Designing a small binder for an LpdD-like protein

How does a small protein grip a surface that offers an exposed strand surrounded by arginines? The strand's backbone needs hydrogen-bond partners, while the long, charged side chains around it are flexible and already well served by water. This is the problem posed by our site on the LpdD-like chaperone-like domain-containing protein from Ammonifex. All structures here are computed, and every verdict on binding is a prediction from the modeled interface, never a measurement.

The target sequence is: MLDFPEGVEVFTVTAGEEPLRLVFLVTRTREGIIVQLLGGDKPHVGAIVLSLPRPSRSVPEERRTTTTVLPLYGHQDDEVARPVAEELARKSGQPVVVVAGIHIDQASAADIERIKLYTQEGLRLLLQNFF

The starting binder, of 77 residues, is: MRIFVYIDDDDSDNLKIFLEEYGPAEIYREIQEKGLTTFLEIGEFVSKKLKNYQIPGVTVEKVEIKPDYLKIELRIR

Computed backbone of the complex, before any changes:
């Protein structure tokens, strides 16, 4: 059992079915959310995404984001991670970091679409934990 | 190393704040002096100015302007 600092909570959310089951390992702090989004046959580090929310001045109660993506060597994990980071930041009003590494050898277009669907399912579950 | 920055701003304030905090201060001041107000006006101006700026260790490779966000692609040496 890990001993966390005060104000730190760790939990997981899973979505989808093997071989494309996704795991969201979440660390929640007082002022930010850290997510590890992992799945497939060779989970790894394929992208790092930081999303920072700001209140919209023109549309009350909406938030806008500035999102920084560090994509690694030919990986497209950033395209899956970015929507997760942005939506969590908009809804929570907190900074969000997502590290994603989802790998399927010879991924088909259907595999990619399923990964997107499972990502949205997991995101919905995460939003239930925060709002 | 490549870095992408997505600035989600259809009311221009988020882009202005980003430029004020992280961008060249001269670009932010020029936007104010010229009275640029829309996201697309500011985005097009920023695209031209950033491609001309020399920042040690940083190359601006691409600036994409969409109606509701701006994407900056950077290479860090």
């Amino acid at each position: 059992m890990l001993d966390f600092p005060e104000g730190v909570e760790v939990f997981t959310v899973t979505a989808g079915e093997e071989p494309l089951r996704l795991v969201f390992l979440v660390t929640r702090t007082r002022e930010g959310i850290i997510v590890q989004l992992l799945g497939g046959d060779k989970p790894h580090v394929g992208a790092i995404v930081l999303s920072l929310p700001r209140p919209s001045r023109s549309v009350p109660e909406e938030r806008r984001t500035t999102t920084t993506v560090l994509p690694l060597y030919g990986h497209q994990d950033d395209e899956v991670a970015r929507p997760v980071a942005e939506e969590l930041a908009r809804k929570s009003g907190q900074p969000v970091v997502v590290v994603a590494g989802i790998h399927i050898d010879q991924a088909s277009a259907a595999d990619i679409e399923r990964i997107k669907l499972y990502t949205q399912e997991g995101l919905r579950l995460l939003l239930q934990n925060f709002f | 190393m490549r870095i992408f920055v997505y600035i989600d701003d259809d009311d221009s304030d988020n882009l202005k704040i980003f430029l004020e905090e992280y961008g060249p201060a001269e670009i932010y001041r020029e936007i104010q002096e010229k009275g640029l107000t829309t996201f697309l006006e500011i985005g097009e101006f920023v695209s031209k100015k950033l491609k001309n700026y020399q920042i040690p260790g940083v190359t601006v490779e691409k600036v994409e302007i969409k109606p509701d966000y701006l994407k900056i692609e950077l290479r860090i040496r």

Below, residues numbered under 50 are the binder's and those above 50 the target's. The binder's first strand pairs with the target strand, joining Phe4, Tyr6 and Asp8 to Val69, Thr67 and Thr65 through backbone hydrogen bonds. The following loop and first helix face Arg54, Arg57, Ser58, Arg64 and Thr66. Each mutant is made from, and compared with, the best design so far, initially this one.

Let's talk about phenylalanine 4 to asparagine. It is predicted to hurt binding. The backbone bond to the target's Val69 survives, but the ring's contact with Val69 and Pro71 is gone. A small polar amide is probably a poor cover for this nonpolar patch.

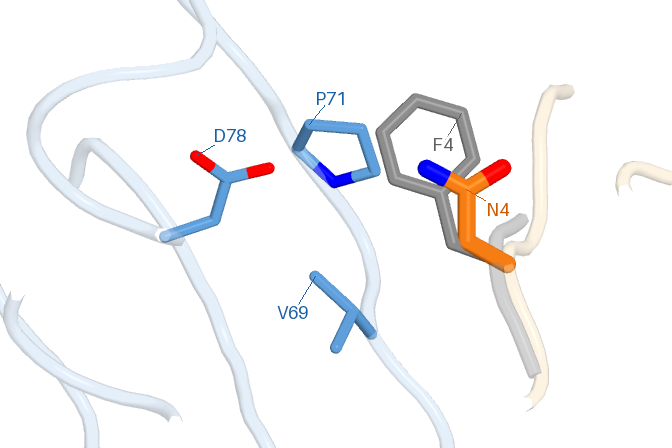
Phenylalanine 4 to asparagine near Val69, Pro71 and Asp78, with the old side chain gray, the new one orange and target residues blue. Here and below, any dashes link polar atoms that lie close in one sampled model; the description keeps to bonds found in a majority of the models.

The aspartate 13 to asparagine mutant is expected to lose affinity. In the first helix, Asp13 forms a salt bridge with the target's Arg57, whereas Asn13 finds no lasting partner. The two are nearly the same shape, which points to the missing charge.

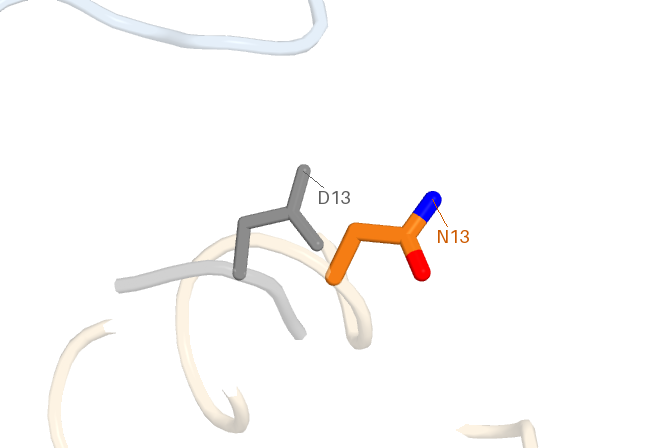
Aspartate 13 to asparagine, with the old binder overlaid on the new pose and no target residue near enough to draw.

With isoleucine 7 to valine, the predicted binding is weaker. Both side chains only graze the target strand, but the binder's Asn14 loses its hydrogen bonds to Thr65 and Thr66. The effect may therefore be indirect, through how the helix sits.

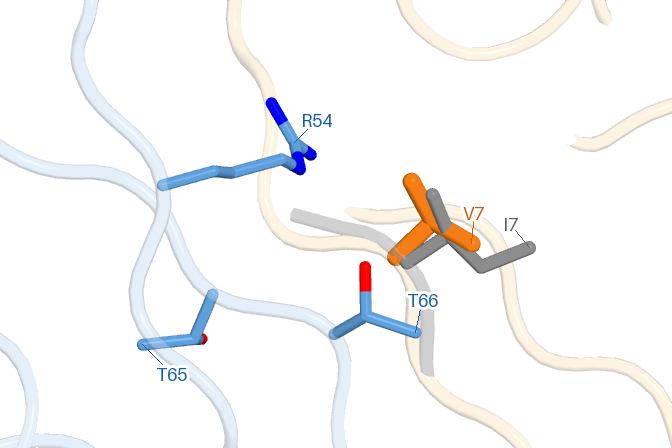
Isoleucine 7 to valine near the target's Arg54, Thr65 and Thr66.

Following aspartate 8 to tyrosine and phenylalanine 18 to tryptophan, the binder should hold about as tightly as before in the model. Position 8 trades its salt bridge with Arg90 for hydrogen bonds to the target's Arg82 and Glu86, while Trp18 rests against Thr66 as Phe18 does. The new bonds may offset the lost one, but neither change is kept.

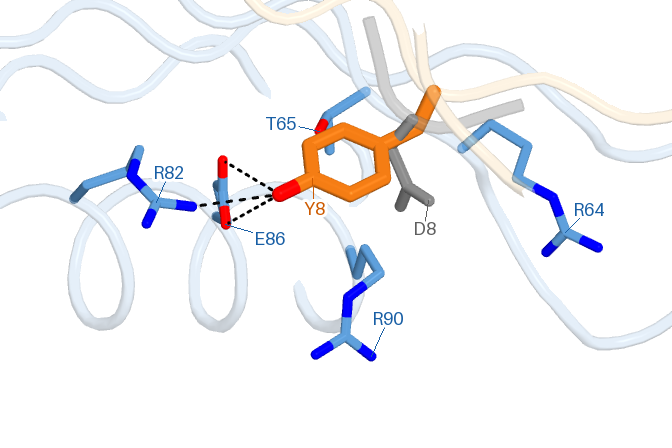
Aspartate 8 to tyrosine among the target's Arg64, Thr65, Arg82, Glu86 and Arg90.

Given aspartate 10 to serine and glutamate 21 to serine, the model expects diminished binding. The loop loses its salt bridge to Arg64, and the helix its bridge to Arg54. Short, neutral serines replace neither, though we cannot say which loss matters more.

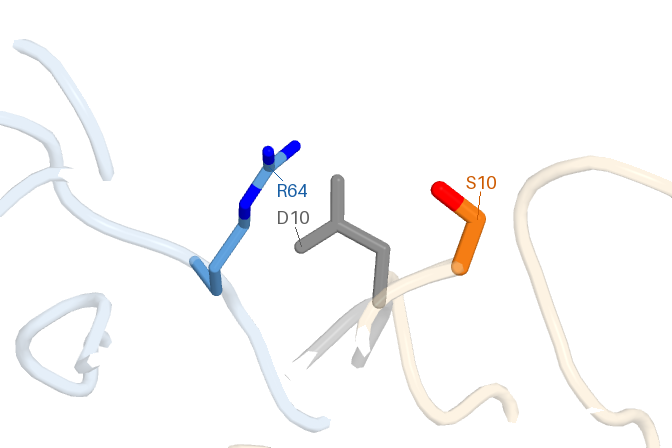
Aspartate 10 to serine beside the target's Arg64.

Let's take isoleucine 7 to valine together with glutamate 21 to arginine. The pair is predicted to hurt binding. Arg21 gives up the bridge to the target's Arg54, which it would tend to repel. However, Val7 is unfavorable by itself, so the charge reversal cannot simply take the blame.

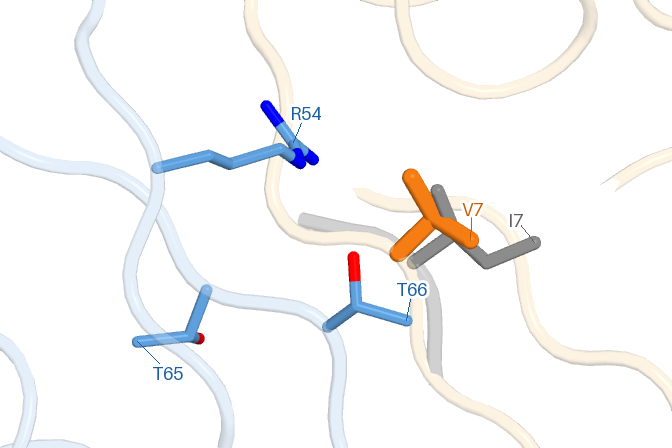
Isoleucine 7 to valine with the target's Arg54, Thr65 and Thr66.

The isoleucine 17 to glutamine mutant is expected to gain affinity. This helix position lies against the target's Arg54, and glutamine preserves that contact while adding a hydrogen bond. An amide plausibly suits arginine's polar tip better than a hydrocarbon does. This becomes the best design so far.

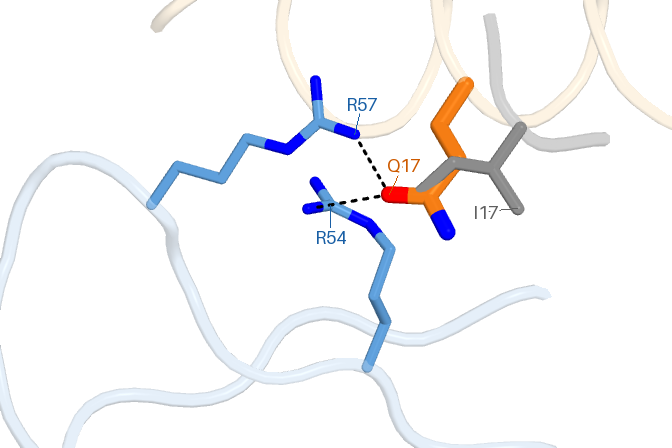
Isoleucine 17 to glutamine near the target's Arg54 and Arg57.

For aspartate 8 to leucine, computed binding is far weaker. The strand pairing with Thr65 remains, but the other bonds to Thr65, the contact with Arg64 and the bridge to Arg90 all disappear. Unlike tyrosine, leucine has no polar group to offer in exchange, which probably explains the difference.

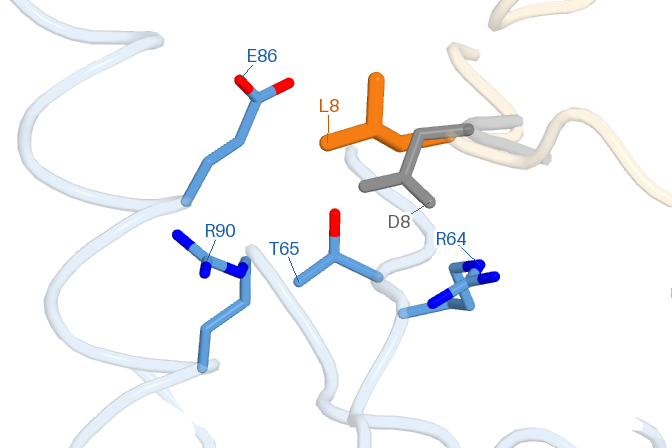
Aspartate 8 to leucine among the target's Arg64, Thr65, Glu86 and Arg90.

Following glutamate 20 to lysine and isoleucine 42 to valine, the binder is predicted to bind more tightly. These positions, in the first and third helices, make no sustained contact with the target before or after, so contacts do not explain the gain. Both changes join Gln17 in the best design so far.

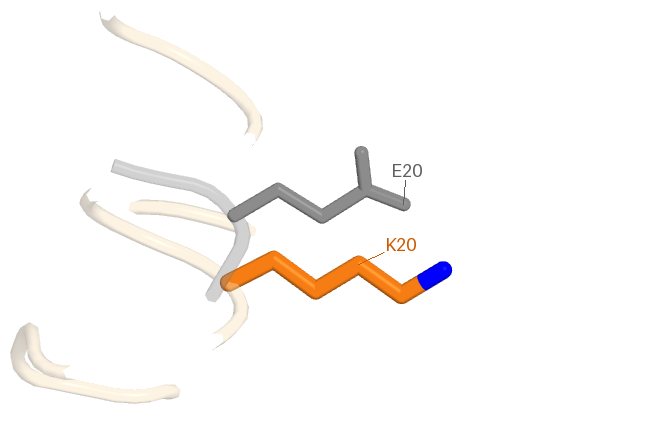
Glutamate 20 to lysine, with no target residue near enough to draw.

Given asparagine 14 to aspartate, the model expects reduced binding. Asn14 ties the helix to the target through hydrogen bonds with Arg54, Thr66 and the Thr65 backbone. Asp14 turns instead to Ser56 and Arg57, and Asp13 loses its bridge to Arg57. Aspartate cannot donate a hydrogen bond as asparagine can, and it may compete with its neighbor.

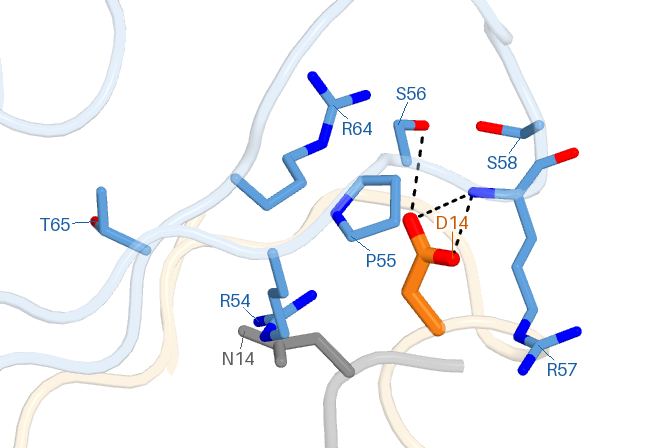
Asparagine 14 to aspartate near the target's Arg54, Ser56, Arg57, Arg64 and Thr65.

Let's consider tyrosine 6 to serine with aspartate 8 to serine. The predicted damage to binding is large. Both strand positions retain their backbone pairing, but the ring's contact with Val69 and Arg82 and the bridge to Arg90 are lost, and the binder shifts on the target. Backbone pairing alone seems insufficient to hold it in place.

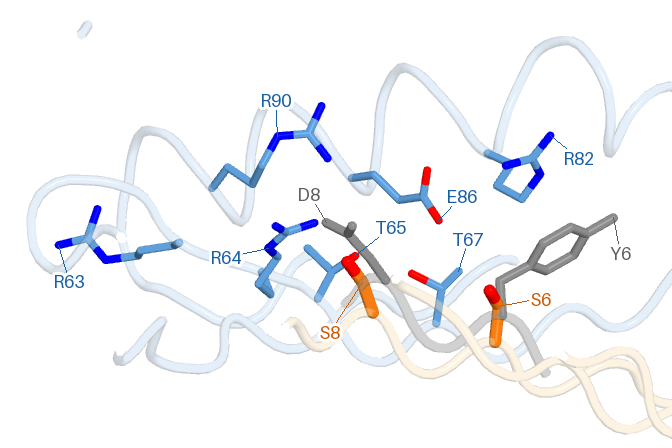
Tyrosine 6 and aspartate 8, each changed to serine, near the target's Thr65, Thr67, Arg82 and Arg90.

The mutant combining arginine 2 to serine and tyrosine 6 to serine is expected to lose much of its affinity. Position 2 only brushes the target either way. Ser6 again leaves Val69 and Arg82 uncovered, and Phe4 loses its side-chain contact with Val69 too. The missing ring is the likelier cause, although it is not isolated here.

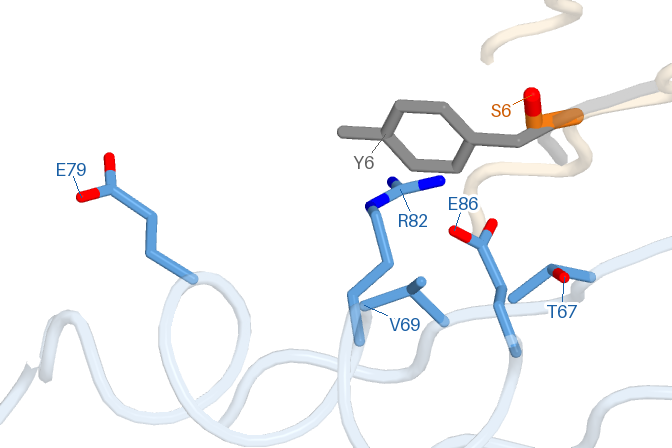
Tyrosine 6 to serine near the target's Thr67, Val69 and Arg82.

With valine 5 to glutamine, modeled binding is about on par with the best design so far. Valine scarcely meets the target strand, while glutamine hydrogen-bonds to Thr68 and the Thr67 backbone. Meanwhile Asn14 loses its bond to Thr66, perhaps canceling the benefit. The change is not kept.

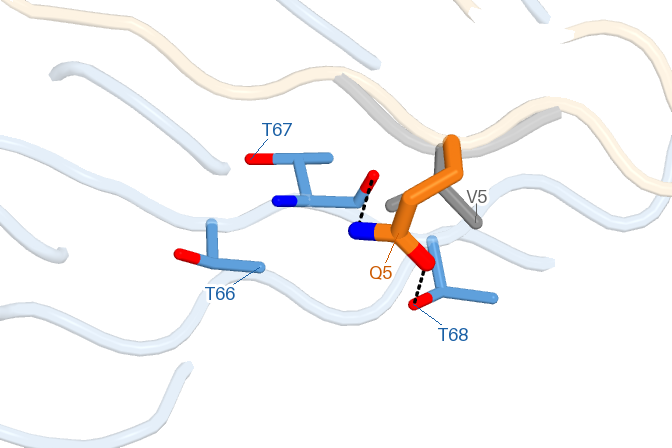
Valine 5 to glutamine beside the target's Thr66, Thr67 and Thr68.

Following aspartate 13 to glutamate and asparagine 14 to aspartate, the binder is predicted to bind far less tightly. Asp14 again swaps its partners for Ser56 and Arg57, and Glu13, though still negative, makes no stable contact. The drop exceeds that for Asp14 alone, suggesting that the longer acid adds a cost in this setting.

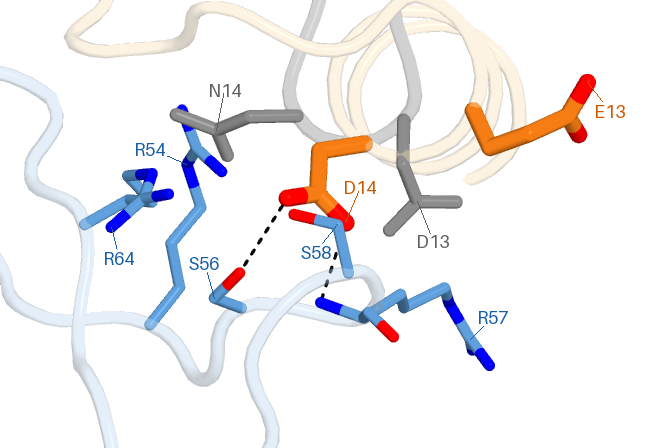
Aspartate 13 to glutamate and asparagine 14 to aspartate near the target's Arg54, Ser56, Arg57 and Arg64, with the old binder overlaid on the new pose.

Given asparagine 14 to leucine and tyrosine 22 to valine, the model expects greatly diminished binding. Leu14 leans on the target's Arg54 but forms none of asparagine's hydrogen bonds, and position 22 loses a faint contact with Leu52. Position 14 is the stronger suspect, since aspartate there also disrupts those bonds.

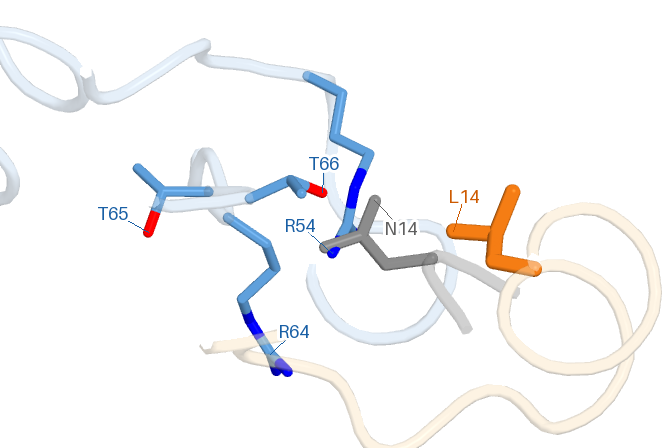
Asparagine 14 to leucine among the target's Arg54, Arg64, Thr65 and Thr66.

Let's talk about arginine 2 to tyrosine with aspartate 10 to proline. Together they are predicted to hurt binding severely. Tyr2 stays at the fringe, near Pro71. Pro10 gives up the bridge to Arg64 and a hydrogen bond to Ser58, and may also constrain the loop. That is the more visible loss, though the changes are not separated.

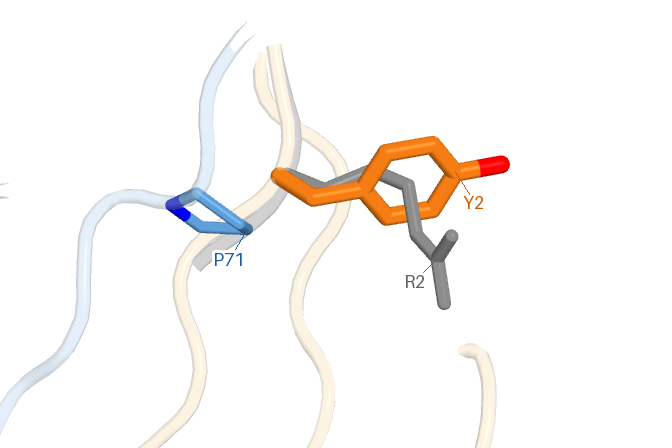
Arginine 2 to tyrosine beside the target's Pro71.

The tyrosine 6 to threonine mutant is expected to lose affinity sharply. Threonine suits a strand and keeps the backbone bond to Thr67, yet the contacts with Val69 and Arg82 vanish, as does the bridge from Asp8 to Arg90. This single change supports the inference from both Ser6 mutants that the large ring matters.

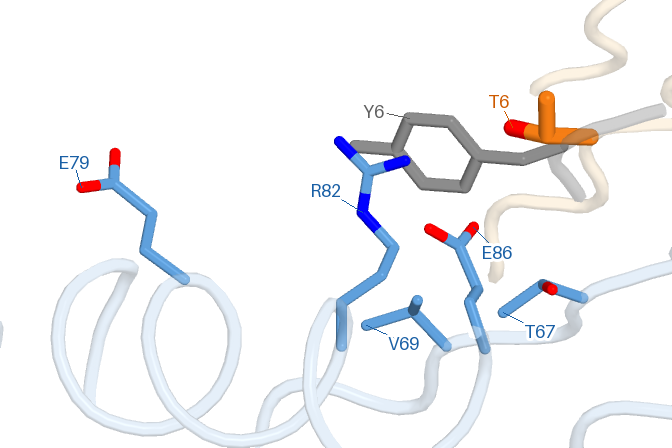
Tyrosine 6 to threonine near the target's Thr67, Val69 and Arg82.

For arginine 2 to lysine with aspartate 8 to glutamate, the predicted binding is stronger. Lys2 remains peripheral. Glu8 keeps aspartate's contacts, including the bridge to Arg90, and shows an additional hydrogen bond to Thr65. Its extra reach may help, though the credit belongs to the pair, and both changes are kept.

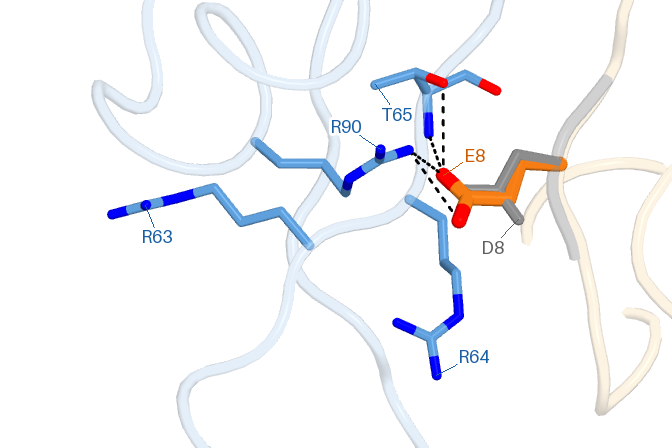
Aspartate 8 to glutamate among the target's Arg63, Arg64, Thr65 and Arg90.

The best design overall thus carries Lys2, Glu8, Gln17, Lys20 and Val42. Its interface is modeled with confidence, and it is predicted to bind far better than the start. In this model Gln17 still lies against Arg54, although their hydrogen bond no longer appears.

Its sequence is: MKIFVYIEDDDSDNLKQFLKEYGPAEIYREIQEKGLTTFLEVGEFVSKKLKNYQIPGVTVEKVEIKPDYLKIELRIR

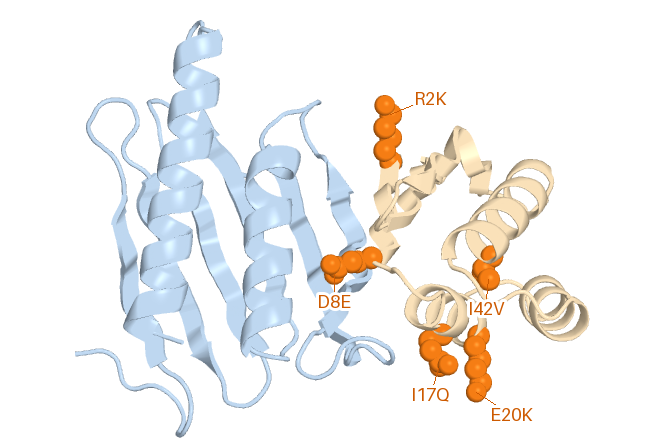
The final complex, with the target pale blue, the binder pale orange and the side chains that differ from the start as orange spheres.

What does this target want? The predictions favor a strand paired with Thr65, Thr67 and Val69, bearing aromatic rings at binder positions 4 and 6 to cover Val69, Pro71 and Arg82. Position 8 needs a polar group, and the best design uses a glutamate that reaches Arg90. In the loop and helix, they favor Asp13 facing Arg57, neutral amides at 14 and 17, and, on evidence from paired changes only, acids at 10 and 21 facing Arg64 and Arg54.

They disfavor small polar replacements for the rings, leucine at 8, trimming Ile7 to valine, and replacing Asn14, even with an acid. Despite all its arginines, the modeled site appears to reward negative charge only where it fits the surrounding hydrogen bonds.